# Shaping a nanobody against PleD

A tryptophan on a helix of the bacterial response regulator PleD was the most distinctive residue of this binding site, surrounded by side chains from the nanobody's loops and framework. Nothing was measured experimentally: all structures and binding effects were computational predictions.

Target sequence: MPKILIVDDIRSDVQLMADTLRPAGYECIRASNGLEAIERARTEQPDLILLDIVMPGQDGFATCRQLKRDATTKHIPVVIVSSKNGESDRFWSQRQGAADYLTKPFSPNDLLAIVRKYV

Starting nanobody: EVQLVESGGGVVQPGRSLRLSCAASGFTSENYEEHWVRQAPGKGLEWIGNIDYRGDTDYNPSLKSLVTISRDDSTNTLYLQMNSLRAEDTAIYYCAREDFGPSENYFKIYWGKGTLVTVSS

Predicted structure:
Amino acid sequence: MPKILIVDDIRSDVQLMADTLRPAGYECIRASNGLEAIERARTEQPDLILLDIVMPGQDGFATCRQLKRDATTKHIPVVIVSSKNGESDRFWSQRQGAADYLTKPFSPNDLLAIVRKYV
Amino acid sequence: EVQLVESGGGVVQPGRSLRLSCAASGFTSENYEEHWVRQAPGKGLEWIGNIDYRGDTDYNPSLKSLVTISRDDSTNTLYLQMNSLRAEDTAIYYCAREDFGPSENYFKIYWGKGTLVTVSS
């Protein structure tokens, strides 16, 4: 069963994603900030990370950069999930090594489609 | 307070070379990367390359043979040398700076105002 790490400080957003992914056959685990995300990525070795870059006190781009520079986690695809939709945000996400970008709000089908690209 | 200012743009004939400058002021971070990025009319942002605080460069593979990035640390000036310019190189050229905090948990991006390069016969 593929394991998806959902990184978001907002419980309702995590629950929405998990409620879509679990019935589709994915195991979901959560981190509420970038430091927790890095630790769980190392220990749980998820097959995909869904990372919200808009989190208080933590820059999601920095989290993505750290994941992609760490030998134990750099192989894990990271999809940025964000309400930001600026051309600069998409550009810099790619520069940090993100595999893809999903803009909030998204449909359940959009989420499933993007997850299937990388798992 | 912090500022990035590009210069050296203008109209240039195809086949010629051009050097752009980016003067940085007000920055105090010790861990950073500086980038050149361009945007052709009606197109998205295209990464050209970067240089980090140690002086190590990396380039967009499609542009690597045409461009050179350098920095003069005594003047805090970033340079982009472009050779064999073509009409498709017409774009607004930006310098950008990624600042990282001491723990790399902080991340901020600064953009210059841009300088227009027009390659036209």
């Amino acid at each position: 069963m593929p394991k998806i790490l959902i990184v978001d400080d907002i419980r309702s957003d995590v629950q929405l994603m998990a409620d879509t992914l679990r019935p589709a056959g994915y195991e979901c685990i959560r981190a509420s900030n970038g430091l927790e995300a890095i630790e769980r990525a190392r220990t749980e070795q998820p097959d995909l990370i869904l990372l919200d870059i808009v989190m208080p006190g933590q820059d999601g781009f920095a989290t993505c950069r750290q994941l992609k520079r760490d030998a134990t986690t750099k192989h894990i695809p990271v999809v940025i999930v964000s309400s930001k939709n600026g051309e600069s945000d998409r550009f810099w996400s790619q520069r940090q090594g993100a595999a893809d970008y999903l803009t909030k709000p998204f449909s359940p089908n959009d989420l499933l489609a993007i997850v299937r690209k990388y798992v | 307070e912090v500022q990035l200012v590009e210069s050296g743009g203008g109209v240039v004939q195809p086949g010629r070379s051009l050097r752009l400058s980016c003067a940085a002021s007000g920055f105090t971070s010790e861990n950073y990367e500086e980038h050149w990025v361009r945007q052709a009319p009606g197109k998205g942002l295209e990464w050209i390359g970067n240089i980090d605080y140690r002086g190590d460069t990396d380039y967009n593979p499609s542009l690597k043979s045409l461009v050179t990035i350098s920095r003069d640390d005594s003047t805090n000036t970033l340079y982009l040398q472009m050779n064999s310019l073509r009409a498709e190189d017409t774009a607004i050229y930006y310098c950008a700076r990624e600042d990282f905090g001491p723990s790399e948990n902080y991340f901020k991006i600064y953009w210059g105002k841009g300088t227009l390069v027009t390659v036209s016969s």

Numbering runs sequentially along each chain and follows no antibody scheme. The tryptophan, target Trp92, initially touched binder His35 in CDR1, Ala96, Glu98 and Ile109 in CDR3, and Trp111 in the framework. Every swap fell in the binder's CDR3 and was made on the running best.

## Beside the tryptophan

Glu98Arg made predicted binding far weaker. The glutamate had rested against target Trp92 and hydrogen-bonded to target Gln96, whereas the variant could not be placed reliably. A longer, positive side chain may have fitted poorly near target Arg65. The starting design remained the running best.

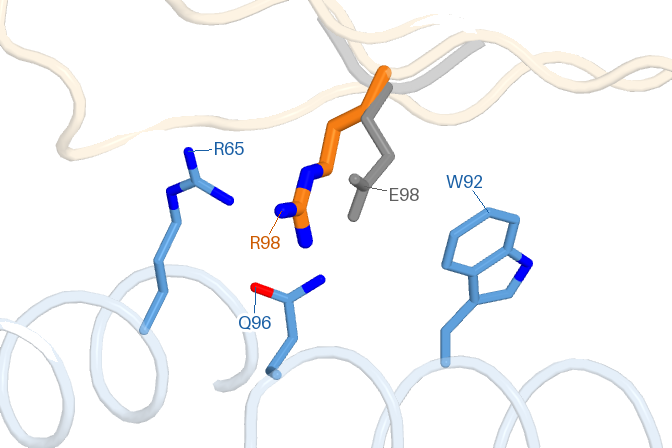
Glu98Arg laid onto the earlier pose, with the old side chain gray, the new one orange, and target Arg65, Trp92 and Gln96 blue. Dashes in these pictures mark polar contacts in a single prediction; some don't hold up in repeat predictions, and the text doesn't count them.

## The rim of the interface

With Glu104Asp/Lys108Thr, predicted binding was essentially unchanged. Binder Glu104 had only grazed target Ala62 and Gln66, and the shorter aspartate made no lasting contact. Neither residue at position 108 engaged the target, so there was apparently little to lose. Neither swap was kept.

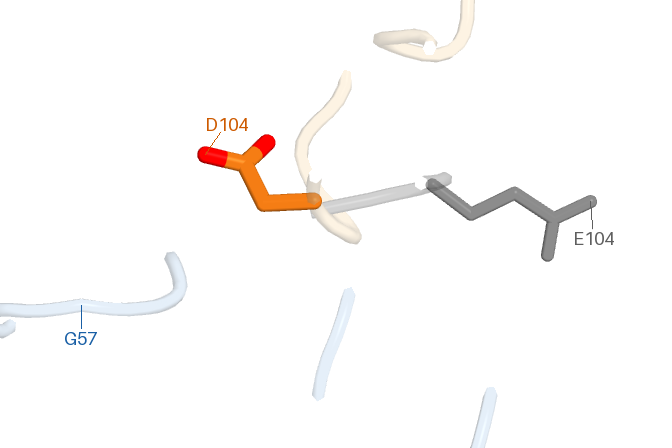
Glu104Asp near target Gly57, with the old binder laid onto the new pose.

Glu104Asp/Asn105Leu also performed about as well as the running best in silico. The aspartate again found no steady partner, while binder position 105 traded a hydrogen bond to target Gln66 for nonpolar contact with target Leu35. The exchange may have been roughly even, and the pair was set aside.

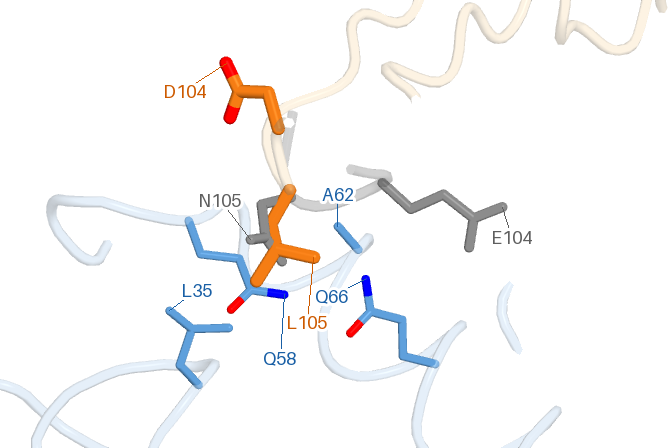
Glu104Asp/Asn105Leu with target Leu35, Gln58, Ala62 and Gln66.

## The surface around target Phe61 and Trp92

Phe107Asp reduced predicted binding and was dropped. The binder's ring had lain against target Asp59, Phe61, Ala62 and Gln96, but the variant had no dependable pose. A carboxylate was probably unwelcome on a partly nonpolar surface that already carried an aspartate.

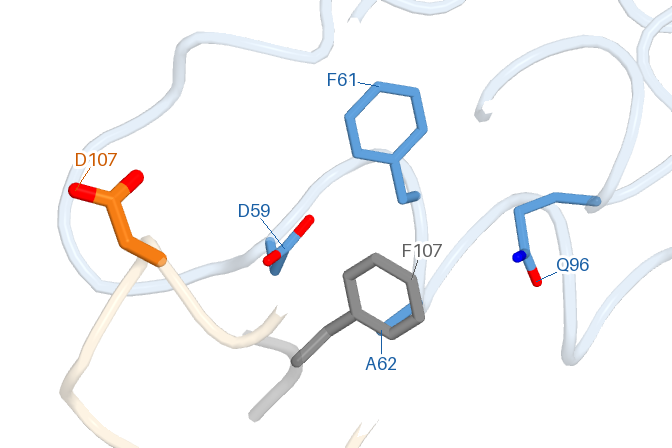
Phe107Asp laid onto the earlier pose, with target Asp59, Phe61, Ala62 and Gln96.

The Ala96Ile/Phe107Trp design underperformed by a wide margin in silico. Both swaps added bulk, one against target Trp92 and the other against the patch around target Phe61, and the resulting binding geometry was uncertain. Crowding was a plausible cause, though neither swap could be blamed alone. Both were discarded.

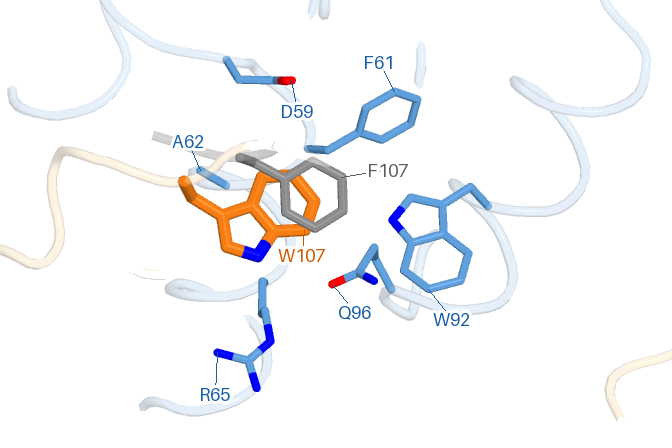
Phe107Trp with target Asp59, Phe61, Ala62, Arg65, Trp92 and Gln96.

Ile109Phe improved predicted binding and became the running best. Isoleucine had touched only target Trp92, while phenylalanine also reached target Phe61. Joining these aromatic side chains with a ring probably buried more nonpolar surface. Elsewhere, binder Glu104 gained a salt bridge to target Arg69, and binder Phe107 gained a backbone hydrogen bond to target Asp59 and contact with target Arg65.

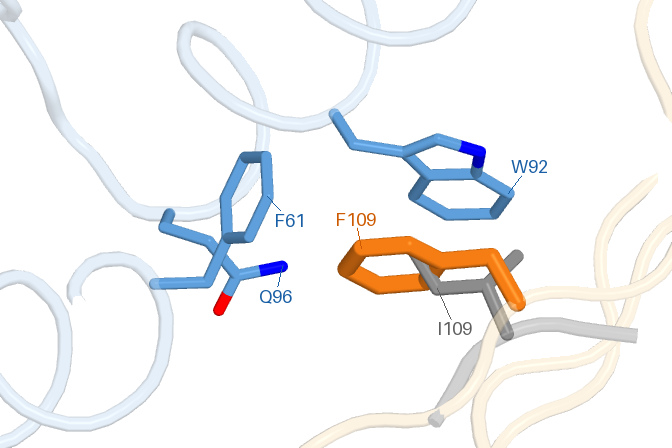
Ile109Phe with target Phe61, Trp92 and Gln96.

## The charged rim and the aromatic center

After Glu104Gly, predicted binding was about the same. The salt bridge to target Arg69 disappeared, and glycine merely brushed target Ala62. Ion pairs at a rim compete with water and often contribute little, which may have been the case here. The glutamate stayed.

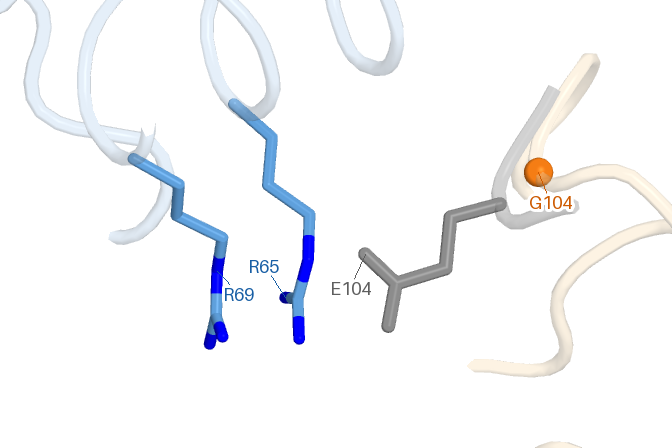
Glu104Gly with target Arg65 and Arg69.

Phe109Trp left predicted binding effectively unchanged. The larger ring still touched target Phe61 and Trp92 and added a hydrogen bond to target Ser88, but binder Phe107 lost contact with target Arg65. Either aromatic residue seemed able to span the site, and phenylalanine was retained.

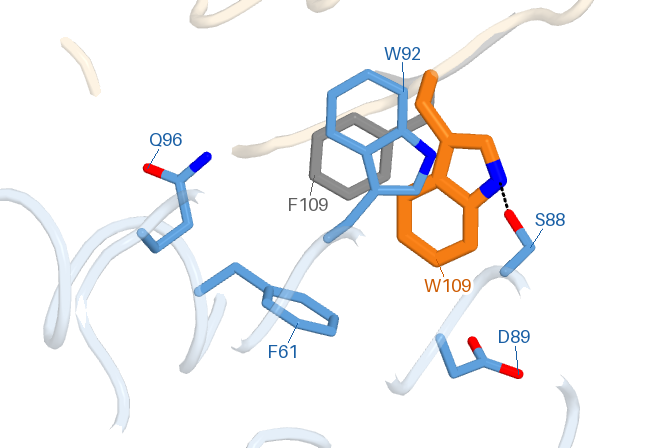
Phe109Trp with target Phe61, Ser88, Asp89, Trp92 and Gln96.

Phe107Gln outperformed the running best in silico and was carried forward. Glutamine preserved the backbone hydrogen bond to target Asp59 and the contact with target Phe61. Where the ring had simply rested against target Ala62 and Gln96, glutamine hydrogen-bonded to the former's backbone and to the latter. A neutral amide may have suited this mixed surface better, even though contact with target Arg65 was lost, as was the salt bridge from binder Glu104 to target Arg69.

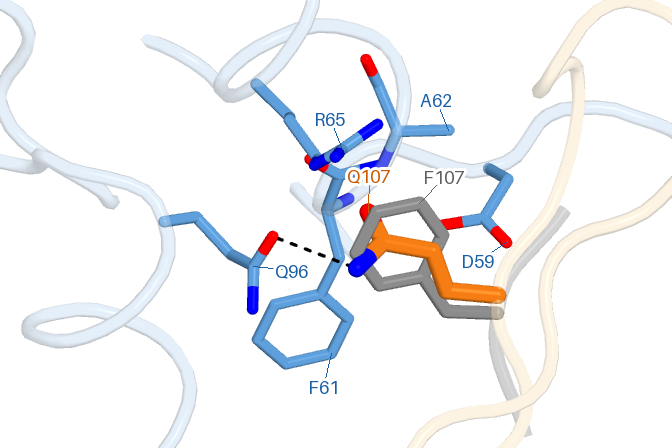
Phe107Gln with target Asp59, Phe61, Ala62, Arg65 and Gln96.

Asn105Glu made no appreciable difference to predicted binding and was not kept. Both side chains only skimmed target Asp59 and Ala62. Binder Glu104 regained its salt bridge to target Arg69, again suggesting that this pair mattered little.

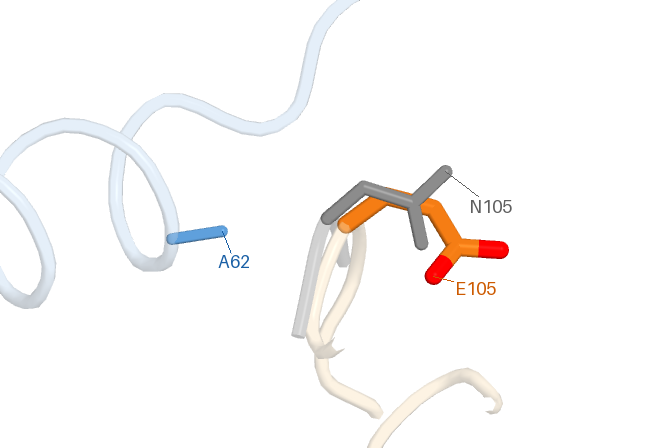
Asn105Glu beside target Ala62.

## The base of CDR3 and its neighbors

With Ala96Phe, predicted binding was much weaker. Alanine's methyl group had sat directly against target Trp92, and no trustworthy pose emerged with a ring in its place. This single swap suggested a tight space, consistent with the earlier design containing Ala96Ile. Alanine stayed.

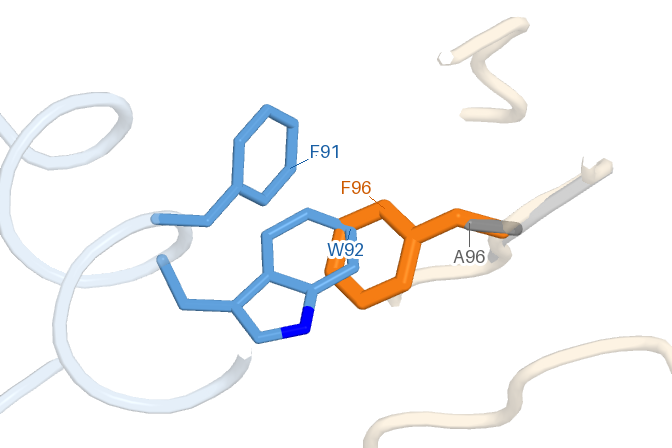
Ala96Phe laid onto the earlier pose, with target Phe91 and Trp92.

Glu98Ser/Gln107Ala gave stronger predicted binding and became the running best. Serine still touched target Trp92 but lacked glutamate's hydrogen bond to target Gln96. Alanine gave up glutamine's hydrogen bonds and scarcely reached target Phe61 and Ala62. These contacts did not explain the gain. Removing a partly buried charge may have helped, but the effects of the two swaps could not be separated.

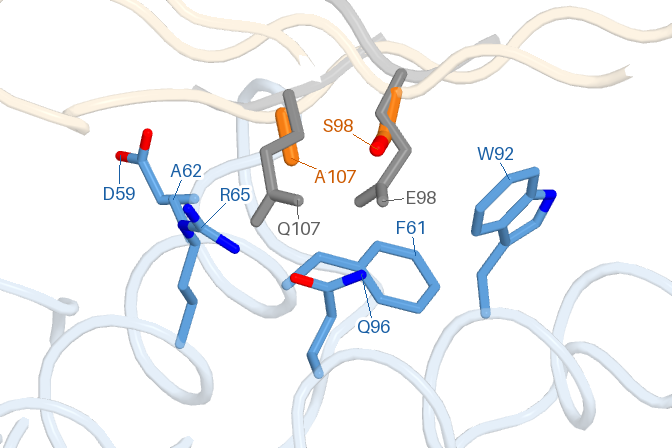
Glu98Ser/Gln107Ala with target Asp59, Phe61, Ala62, Arg65, Trp92 and Gln96.

Ser103Gly/Phe109Ile sharply reduced predicted binding and was rejected. Binder position 103 lost only a glancing contact with target Gln66. Phenylalanine had by now engaged target Phe61, Trp92 and Gln96, whereas isoleucine reached only Trp92, and binder Ser98 lost its own contact with that tryptophan. The earlier Ile109Phe result pointed to the missing ring, although added flexibility from glycine could also have contributed.

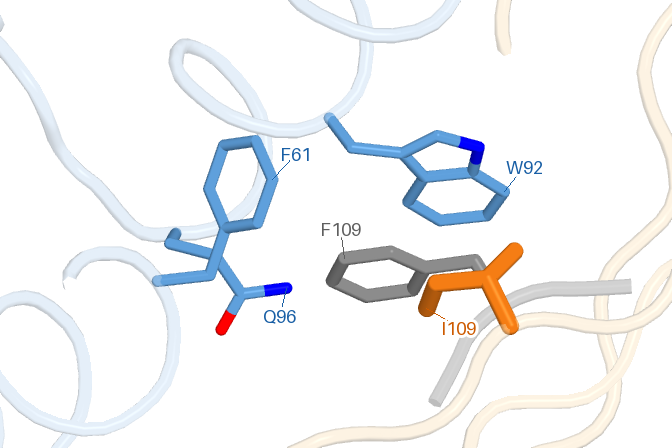
Phe109Ile with target Phe61, Trp92 and Gln96.

Ser98Ile underperformed in silico, so serine remained. Both residues touched target Trp92, and the contacts alone offered no explanation. A bulkier, branched, nonpolar side chain may have been harder to accommodate at the base of the loop.

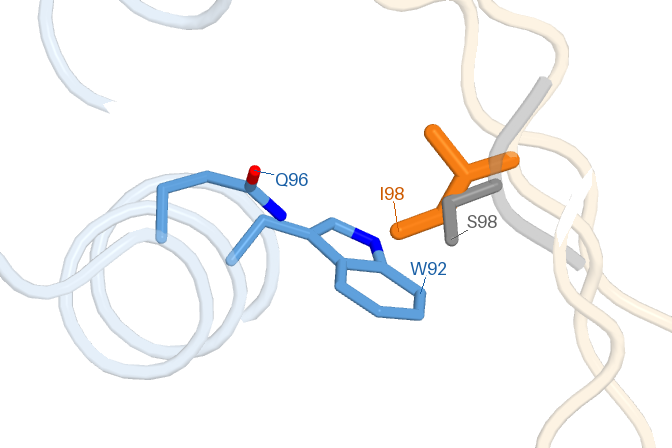
Ser98Ile with target Trp92 and Gln96.

For Arg97Leu/Ser98Leu, predicted binding was far weaker. Binder position 97 lost its marginal contact with target Trp92, while leucine at 98 still lay against that ring. Bulk at 98 may again have been costly, or the arginine may have supported the loop's shape. Neither swap was carried forward.

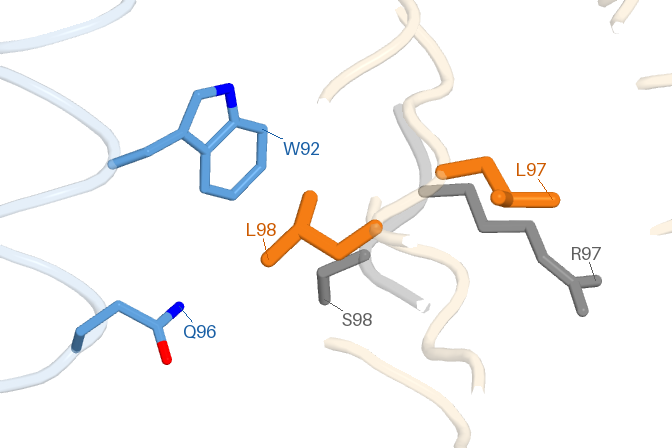
Arg97Leu/Ser98Leu with target Trp92 and Gln96.

## The rim near target Gln58

Asn105Leu left predicted binding about level and was not adopted. Asparagine had lightly touched target Asp59, Ala62 and Gln66. Leucine settled against target Gln58 and formed a hydrogen bond between its backbone and that of target Asp59. Binder Tyr106 also gained contact with target Gly57 and Gln58, including a hydrogen bond to the glycine's backbone. Why these additions brought no benefit was unclear.

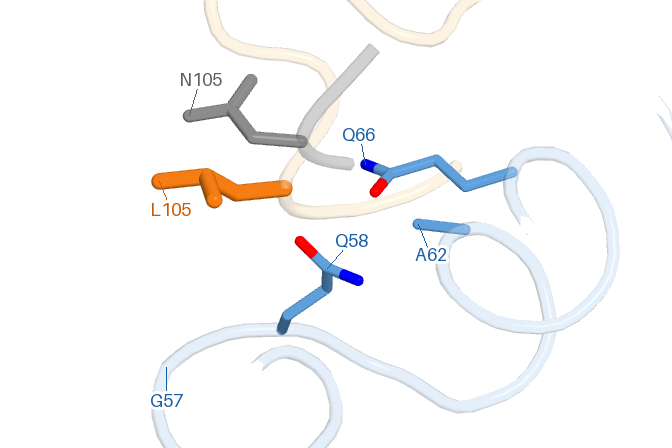
Asn105Leu with target Gly57, Gln58, Ala62 and Gln66.

## The whole interface

The best design overall carried Glu98Ser/Phe107Ala/Ile109Phe. Its predicted binding was far stronger than that of the starting nanobody, and its interface was modelled with confidence.

Final nanobody: EVQLVESGGGVVQPGRSLRLSCAASGFTSENYEEHWVRQAPGKGLEWIGNIDYRGDTDYNPSLKSLVTISRDDSTNTLYLQMNSLRAEDTAIYYCARSDFGPSENYAKFYWGKGTLVTVSS

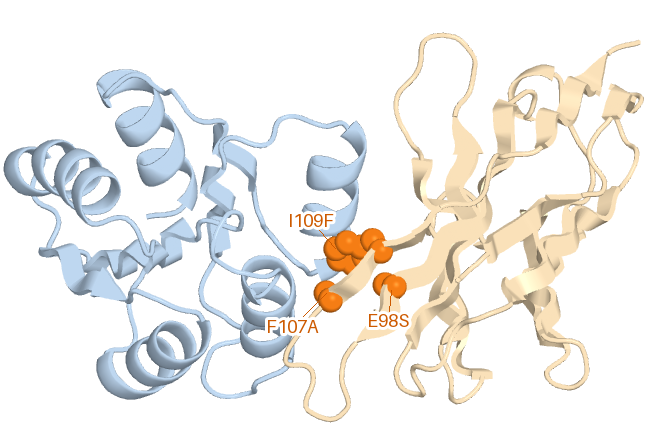
The final complex, with the target pale blue, the binder pale orange and the side chains that differ from the start as orange spheres.

The predictions favored a close fit around target Trp92. An aromatic side chain at binder position 109, either phenylalanine or tryptophan, linked it to target Phe61. Alanine was preferred at binder position 96, and serine at 98 worked best alongside alanine at 107. Glutamine also outperformed the original phenylalanine at 107 in silico.

Much of the remaining interface was never varied, so its preferences went untested. Binder His35 and Trp111 flanked target Trp92, while binder Val37, Leu45, Trp47 and Trp111 gave target Phe91 a nonpolar seat. Binder Gln39 hydrogen-bonded to target Glu87, and binder Glu33 and Phe100 met target Arg65.

The predictions disfavored bulk at binder position 96, arginine or a large aliphatic residue at 98, aspartate at 107, and loss of the ring at 109. Rim positions 104, 105 and 108 tolerated the swaps tried, but extra contacts at the rim did not improve predicted binding.